# Remodelling a minibinder against an ACT domain-containing protein

The target was an ACT domain-containing protein from Alphaproteobacteria.

Target sequence: MTAFLGASPVSNYQIVSCFSVSAAVDPSVMPRVMAVFAQLGFVPDKWYSTIDGLDGDKLIIDIQMGGLNGSQAEHLAQSIRQIVQVDTVLTSEKRPLATLAHD

Starting minibinder: DEDDLDEINELLEEFLELMEKIMEEVFSNQPDGFEPLFKLMAKLIEKLKKLVEKSDEDDEKLERKYKLLKKFFKLFIKSFKEFAEQLD

Predicted structure:
Amino acid sequence: MTAFLGASPVSNYQIVSCFSVSAAVDPSVMPRVMAVFAQLGFVPDKWYSTIDGLDGDKLIIDIQMGGLNGSQAEHLAQSIRQIVQVDTVLTSEKRPLATLAHD
Amino acid sequence: DEDDLDEINELLEEFLELMEKIMEEVFSNQPDGFEPLFKLMAKLIEKLKKLVEKSDEDDEKLERKYKLLKKFFKLFIKSFKEFAEQLD
């Protein structure tokens, strides 16, 4: 029995960068955040915008994108933070289950 | 070609300005104002497509910018529809 497991990595091993943007409710915010990604040649995999927060007066933008390294994700986050209407940018990473735990 | 790159940057600016106007209509709760703005965005995408088709060199930079803006247009439409439904 020669199982051809190969040296190929598990296909779902990809770090997904997540950005949670909290900003003033202002019509310019979504376009400006999109422009940060566009200027660097990146297209988010997922984008979700909602009005929320404690009093419903915050624009929340949740963005996910795979294939970014740590330097790229940090650069994107810092660029988004420079938008005047943006209050905070929280970043995190998602890792697919059932992958090799090798850095 | 520098003139083609300048035109692409202008199209990007127009695209972003239209996105802002669409968001202004959402925040003003004027849903009948969306369709003309979406039609203008579609015209900008078609203009970019024609620029790519006119390139004698099949410039990879122009093709990448076209694909990028097309993907952002689709992303914005999807995100806009989901967002606008929350403001009902």

All structures and binding outcomes here were computed, with no experimental measurements behind them.

## The hydrophobic face of helices 1 and 3

The first step combined M19W and F83K. Binder Met19, on helix 1, had rested against target Pro31 and Met34, while Phe83, on helix 3, covered the target's strand residues Ser49, Thr50, Ile51 and Leu59. The predicted consequence was greatly weakened binding. No reliable complex emerged, so I could only suspect crowding by tryptophan or the cost of burying lysine's charge.

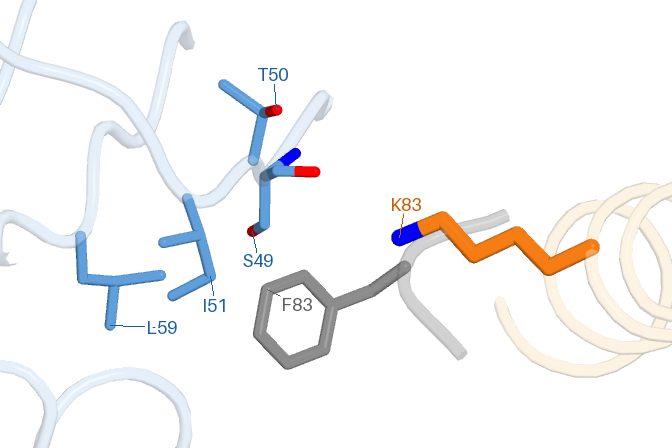
F83K overlaid on the parent pose, with the old side chain gray, the new one orange, and target Ser49, Thr50, Ile51 and Leu59 blue. Here and below, any dashes link polar atoms that lie close in one sampled model; the discussion ignores those that don't recur across predictions.

Again from the starting design came L16F, F72R and E82G. Leu16 had touched target Ala35, Phe72 lay among target Met34, Phe37, Ala38 and Phe42 to Pro44, and Glu82 grazed target Trp47 and Tyr48. With these mutations, the modelled interaction was severely undermined. The binder could not be placed with confidence; arginine in that nonpolar patch seemed the likeliest culprit.

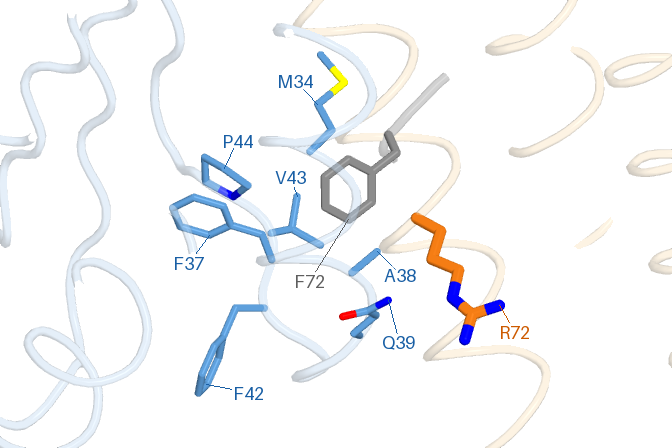
F72R overlaid on the parent pose near target Met34, Phe37, Ala38 and Val43.

L16F was next paired with L12R, whose original leucine had no lasting target contact. The predicted interface was far better than that of the starting design, and this variant became the parent sequence. Arg12 hydrogen-bonded to the backbone of target Ala38, and Phe16 reached beyond target Ala35 to Met34 and Ala38. Both plausibly improved the hold on the target helix, though their contributions were not separated.

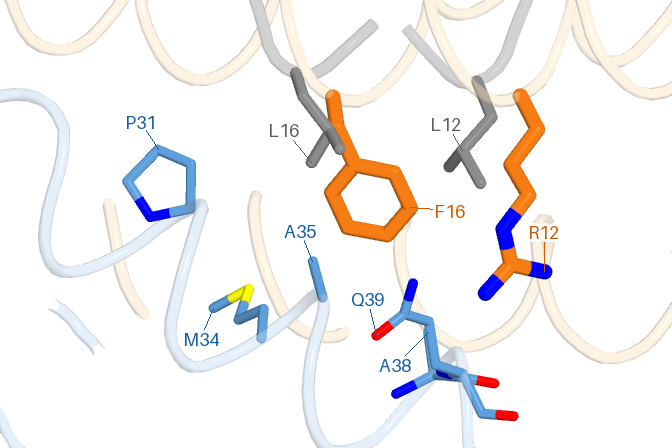
L16F and L12R beside target Met34, Ala35, Ala38 and Gln39.

F72S and L75E replaced the ring in the nonpolar patch and a leucine lying against target Met34, Pro44 and Trp47. The result was much weaker predicted binding, and both were discarded. No dependable pose remained, probably because a small hydroxyl group and a carboxylate were poor cover for a greasy surface.

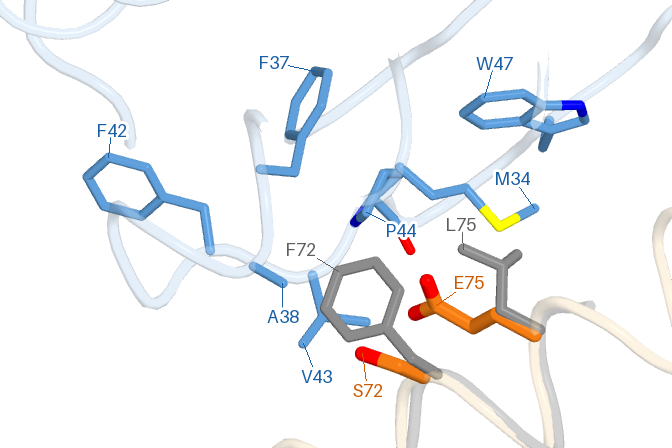
F72S and L75E overlaid on the parent pose near target Met34, Phe37, Pro44 and Trp47.

M19I and F83W revisited the methionine on target Pro31 and Met34 and the phenylalanine on the target strands. Owing to this pair, the computed interaction was badly undermined, and the parent stood. The placement was uncertain, but as both residues remained hydrophobic, I suspected shape: isoleucine branches near the backbone, and tryptophan needs extra room.

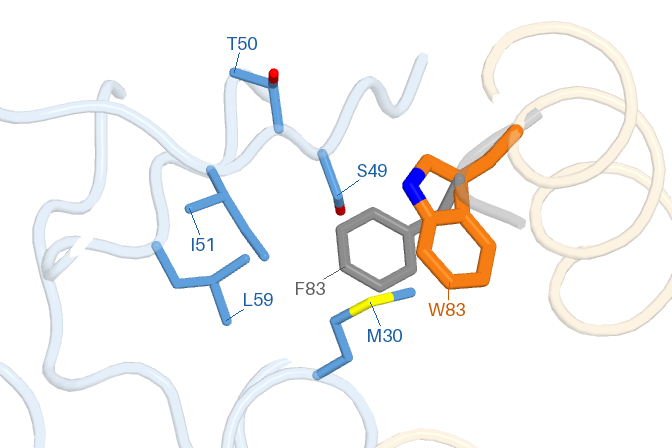
F83W overlaid on the parent pose near target Met30, Ser49, Ile51 and Leu59.

F16R, K71S and L87Q altered the ring on the target helix, a lysine against target Val43, and a leucine brushing target Ile51. The interface was predicted to be far worse than the parent's, so none was kept. There was no trustworthy complex to inspect, although losing aromatic packing at binder position 16 was a reasonable explanation.

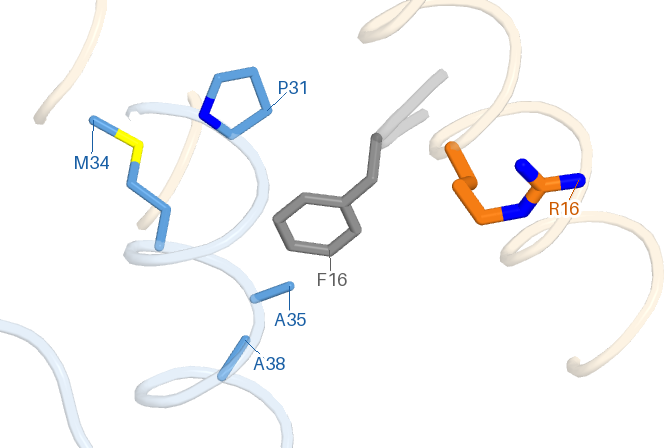
F16R overlaid on the parent pose near target Pro31, Met34, Ala35 and Ala38.

## Helix 3 along the target's strand and adjoining loop

M19A shortened the side chain on target Pro31 and Met34, while S79Q lengthened one on target Trp47. The consequence was stronger predicted binding, and both joined the parent sequence. Ala19 retained only target Pro31, while Gln79 met target Met30, Met34 and Trp47 and hydrogen-bonded to the Trp47 backbone. Elsewhere, binder Glu20 gained target Arg32, and binder Phe83 lost target Ser49 and Thr50. Glutamine's reach to the strand may have helped, as may the room freed by alanine.

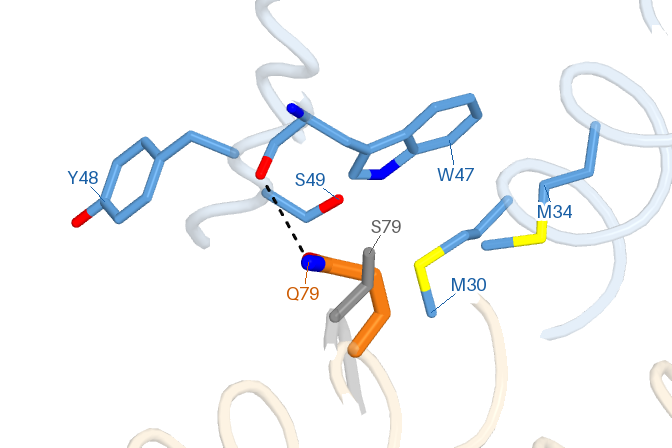
S79Q beside target Met30, Met34, Trp47 and Ser49.

F27Y, F72I and F83I changed three phenylalanines, which had contacted the target's Val25 to Pro27 loop, its nonpolar patch, and its Ile51 and Leu59, respectively. Through these mutations the modelled interaction was reinforced, and all were carried forward. Tyr27 kept the loop contacts, Ile72 held target Met34, Ala38 and Val43, and Ile83 shifted to target Met30 and Ser49. Binder Gln79 gained a hydrogen bond to target Ser49, while binder Gln86 lost one to target Thr50. Smaller hydrophobic residues perhaps let helix 3 settle better, but no single mutation could be credited.

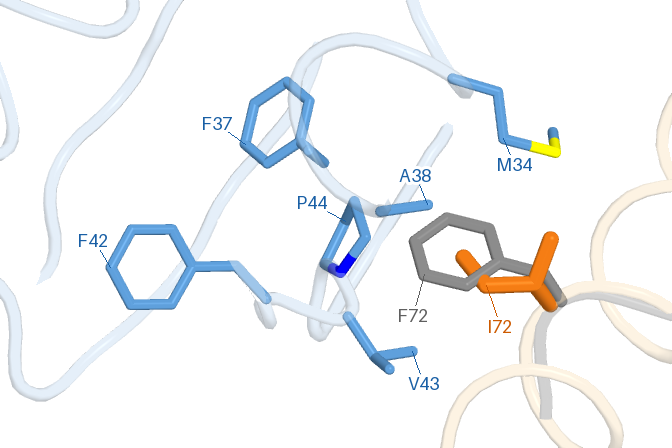
F72I among target Met34, Phe37, Ala38 and Val43.

M41L and E63M, at binder sites without steady target contacts, accompanied L68V, whose leucine touched target Ala38, Gly41, Phe42 and Val43. The computed interface was about equal to that of the parent, which was retained. Val68 lost target Phe42 and binder Ile72 lost target Ala38 and Val43, perhaps offset by new packing from binder Phe16 and Gln79.

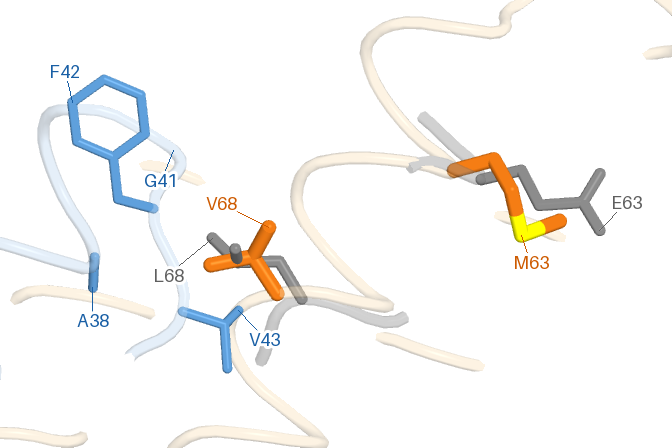
L68V and E63M, with target Ala38, Gly41, Phe42 and Val43.

Next came F76L and Q86Y. Phe76 had covered target Met30 and Met34, while Gln86 leaned on target Thr50 and hydrogen-bonded to the backbone of Ser49 and Ile51. The predicted consequence was sharply weakened binding, and the pair was dropped. Leu76 kept the same partners, while Tyr86 packed against and bonded to target Ile51 but lost Ser49 and Thr50. Glutamine's amide, both donor and acceptor, probably suited the strand better, although the smaller leucine may also have mattered.

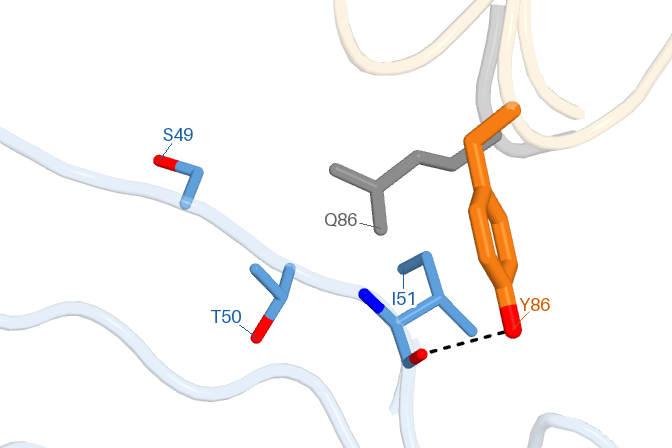
Q86Y beside target Ser49, Thr50 and Ile51.

L68V, shortening the leucine on the target's Gly41 to Val43 loop, returned with V52A, at a noncontacting site on binder helix 2. The modelled interaction was essentially undisturbed by the pair, and the parent stayed. Val68 still reached target Gly41 and Val43, again suggesting tolerance for a smaller hydrophobic residue.

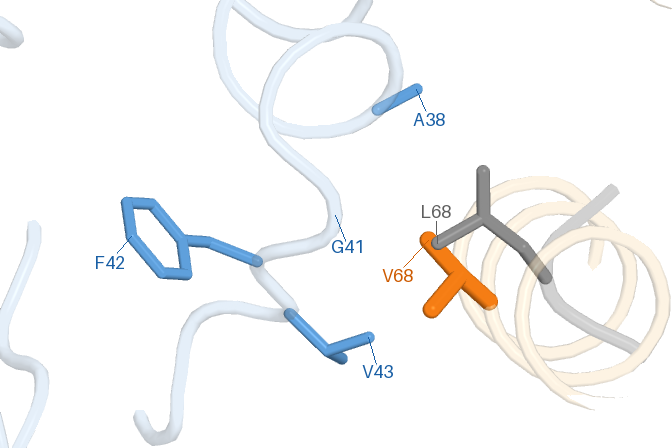
L68V near target Ala38, Gly41, Phe42 and Val43.

D3K, L68T and Q79V changed a noncontacting aspartate, that same leucine, and the glutamine bonded to target Trp47 and Ser49. The predicted interface fell far below the parent's, and the variant was set aside. Thr68 merely skimmed target Gln39, and Val79 touched target Met34 and Trp47 without hydrogen bonds. Binder Glu20 also lost its salt bridge to target Arg32. Losing the strand bonds or making position 68 polar could each have loosened the fit.

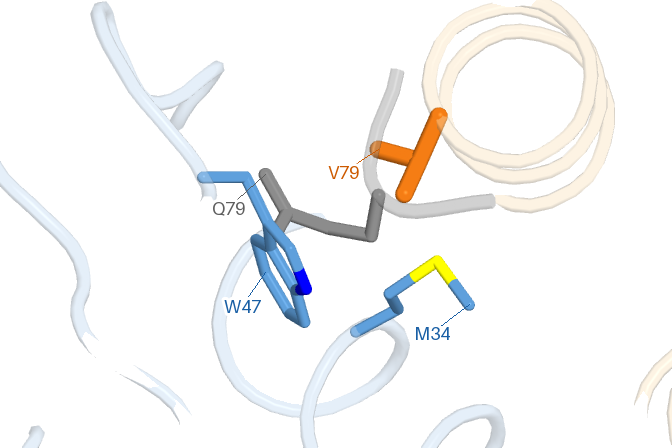
Q79V near target Met34 and Trp47, with the parent overlaid on the new pose.

## The rim, the centre and the outer surface

E20W and Y27M replaced the glutamate that touched target Ser28 and Pro31 and paired with Arg32, and the tyrosine on the target's Val25 to Pro27 loop. Because of these mutations, the computed interaction was heavily undermined, and neither was adopted. No convincing pose was found; removal of the salt bridge or of the ring on the loop may have been responsible.

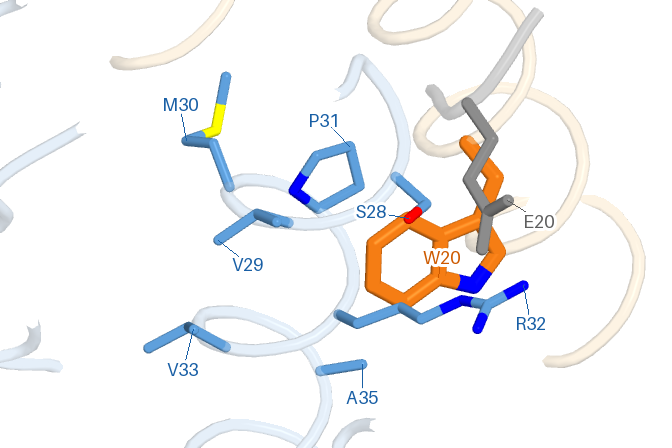
E20W overlaid on the parent pose near target Ser28, Pro31 and Arg32.

I72M, Q79V and F80V altered the isoleucine in the nonpolar patch, the strand-bonding glutamine, and a phenylalanine just reaching target Met30. The result was far weaker predicted binding, leaving the parent unchanged. The pose shifted, none of the new side chains held a steady target contact, and the salt bridge to target Arg32 vanished. This again cast suspicion on Q79V without isolating it.

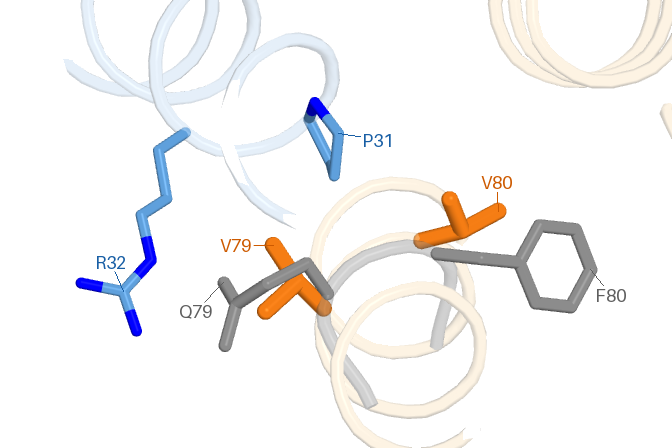
Q79V and F80V with target Pro31 and Arg32, the parent overlaid on the new pose.

E60A and A84M changed helix 3 residues that had no regular target partners. The modelled interface was roughly equal to the parent's, and neither was kept. The replacements did not engage the target either, which probably explained the tie.

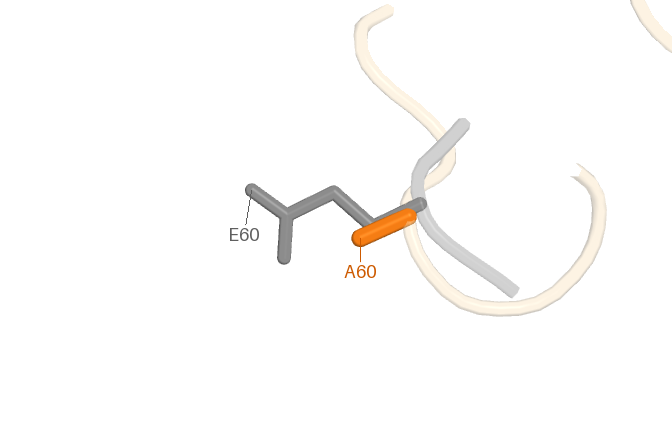
E60A, with no target residue close enough to draw.

E60A was then combined with E10S on helix 1, removing two noncontacting glutamates. The predicted consequence was preserved binding, and the parent remained. Neither new residue found a target partner, so these charges appeared to matter little.

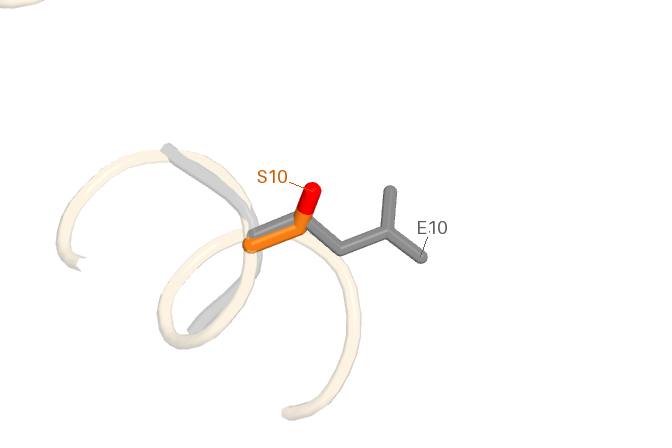
E10S, with no target residue within drawing distance.

A19I, E24V and Y27M changed the alanine on target Pro31, the glutamate on target Pro27, and the tyrosine along the target's Val25 to Pro27 loop. With this combination, the modelled interaction was severely undermined. No reliable pose was available to explain it, though isoleucine at binder position 19 and methionine at 27 had each appeared in an earlier unfavorable variant.

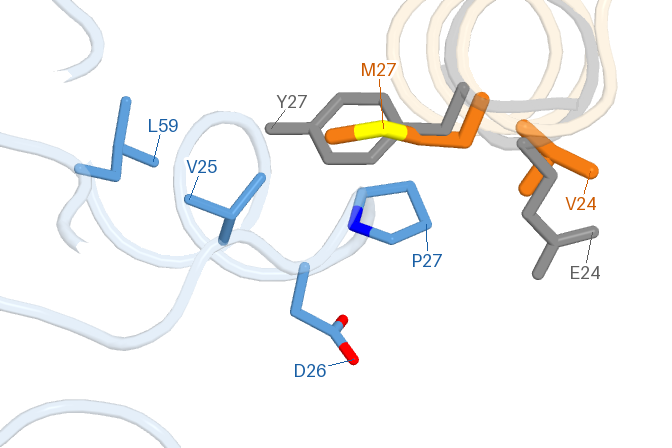
Y27M and E24V overlaid on the parent pose near target Val25, Asp26, Pro27 and Leu59.

## The whole interface

The best design carried L12R, L16F, M19A, F27Y, F72I, S79Q and F83I. Its interface was confidently modelled, and it was predicted to bind far better than the start.

Final sequence: DEDDLDEINELREEFFELAEKIMEEVYSNQPDGFEPLFKLMAKLIEKLKKLVEKSDEDDEKLERKYKLLKKIFKLFIKQFKEIAEQLD

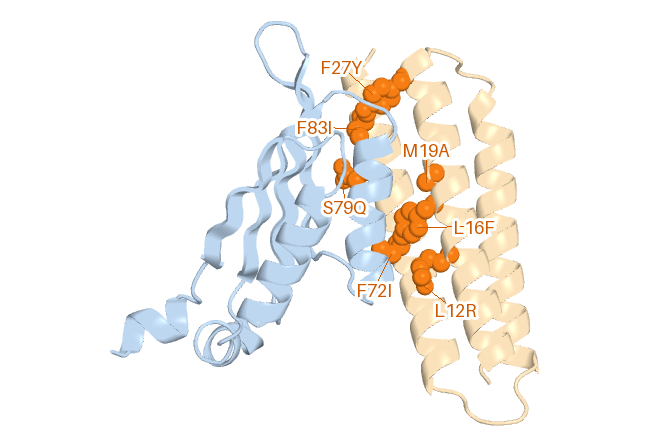
The final complex, with the target pale blue, the binder pale orange, and side chains differing from the start as orange spheres.

The predictions favored a hydrophobic centre, with binder Phe16, Ile72, Leu75 and Phe76 around target Met34, flanked by leucine or valine at binder position 68 and isoleucine at 83. Along helix 1, they favored Arg12 by target Ala38 and Gln39, a small Ala19 against target Pro31, Met23 over target Pro27 and Met30, and an aromatic residue at 27 on the neighboring loop. The preferred polar anchors were binder Glu20, paired with target Arg32, and binder Gln79 and Gln86, hydrogen-bonded along the target's Trp47 to Ile51 strand.

Because mutations came in groups, the warnings remained inferences. The models argued against charged or small polar residues at binder positions 16, 72, 75 and 83, tryptophan at 19 or 83, isoleucine at 19, methionine at 27, and trading the polar anchors for residues unable to make the same bonds.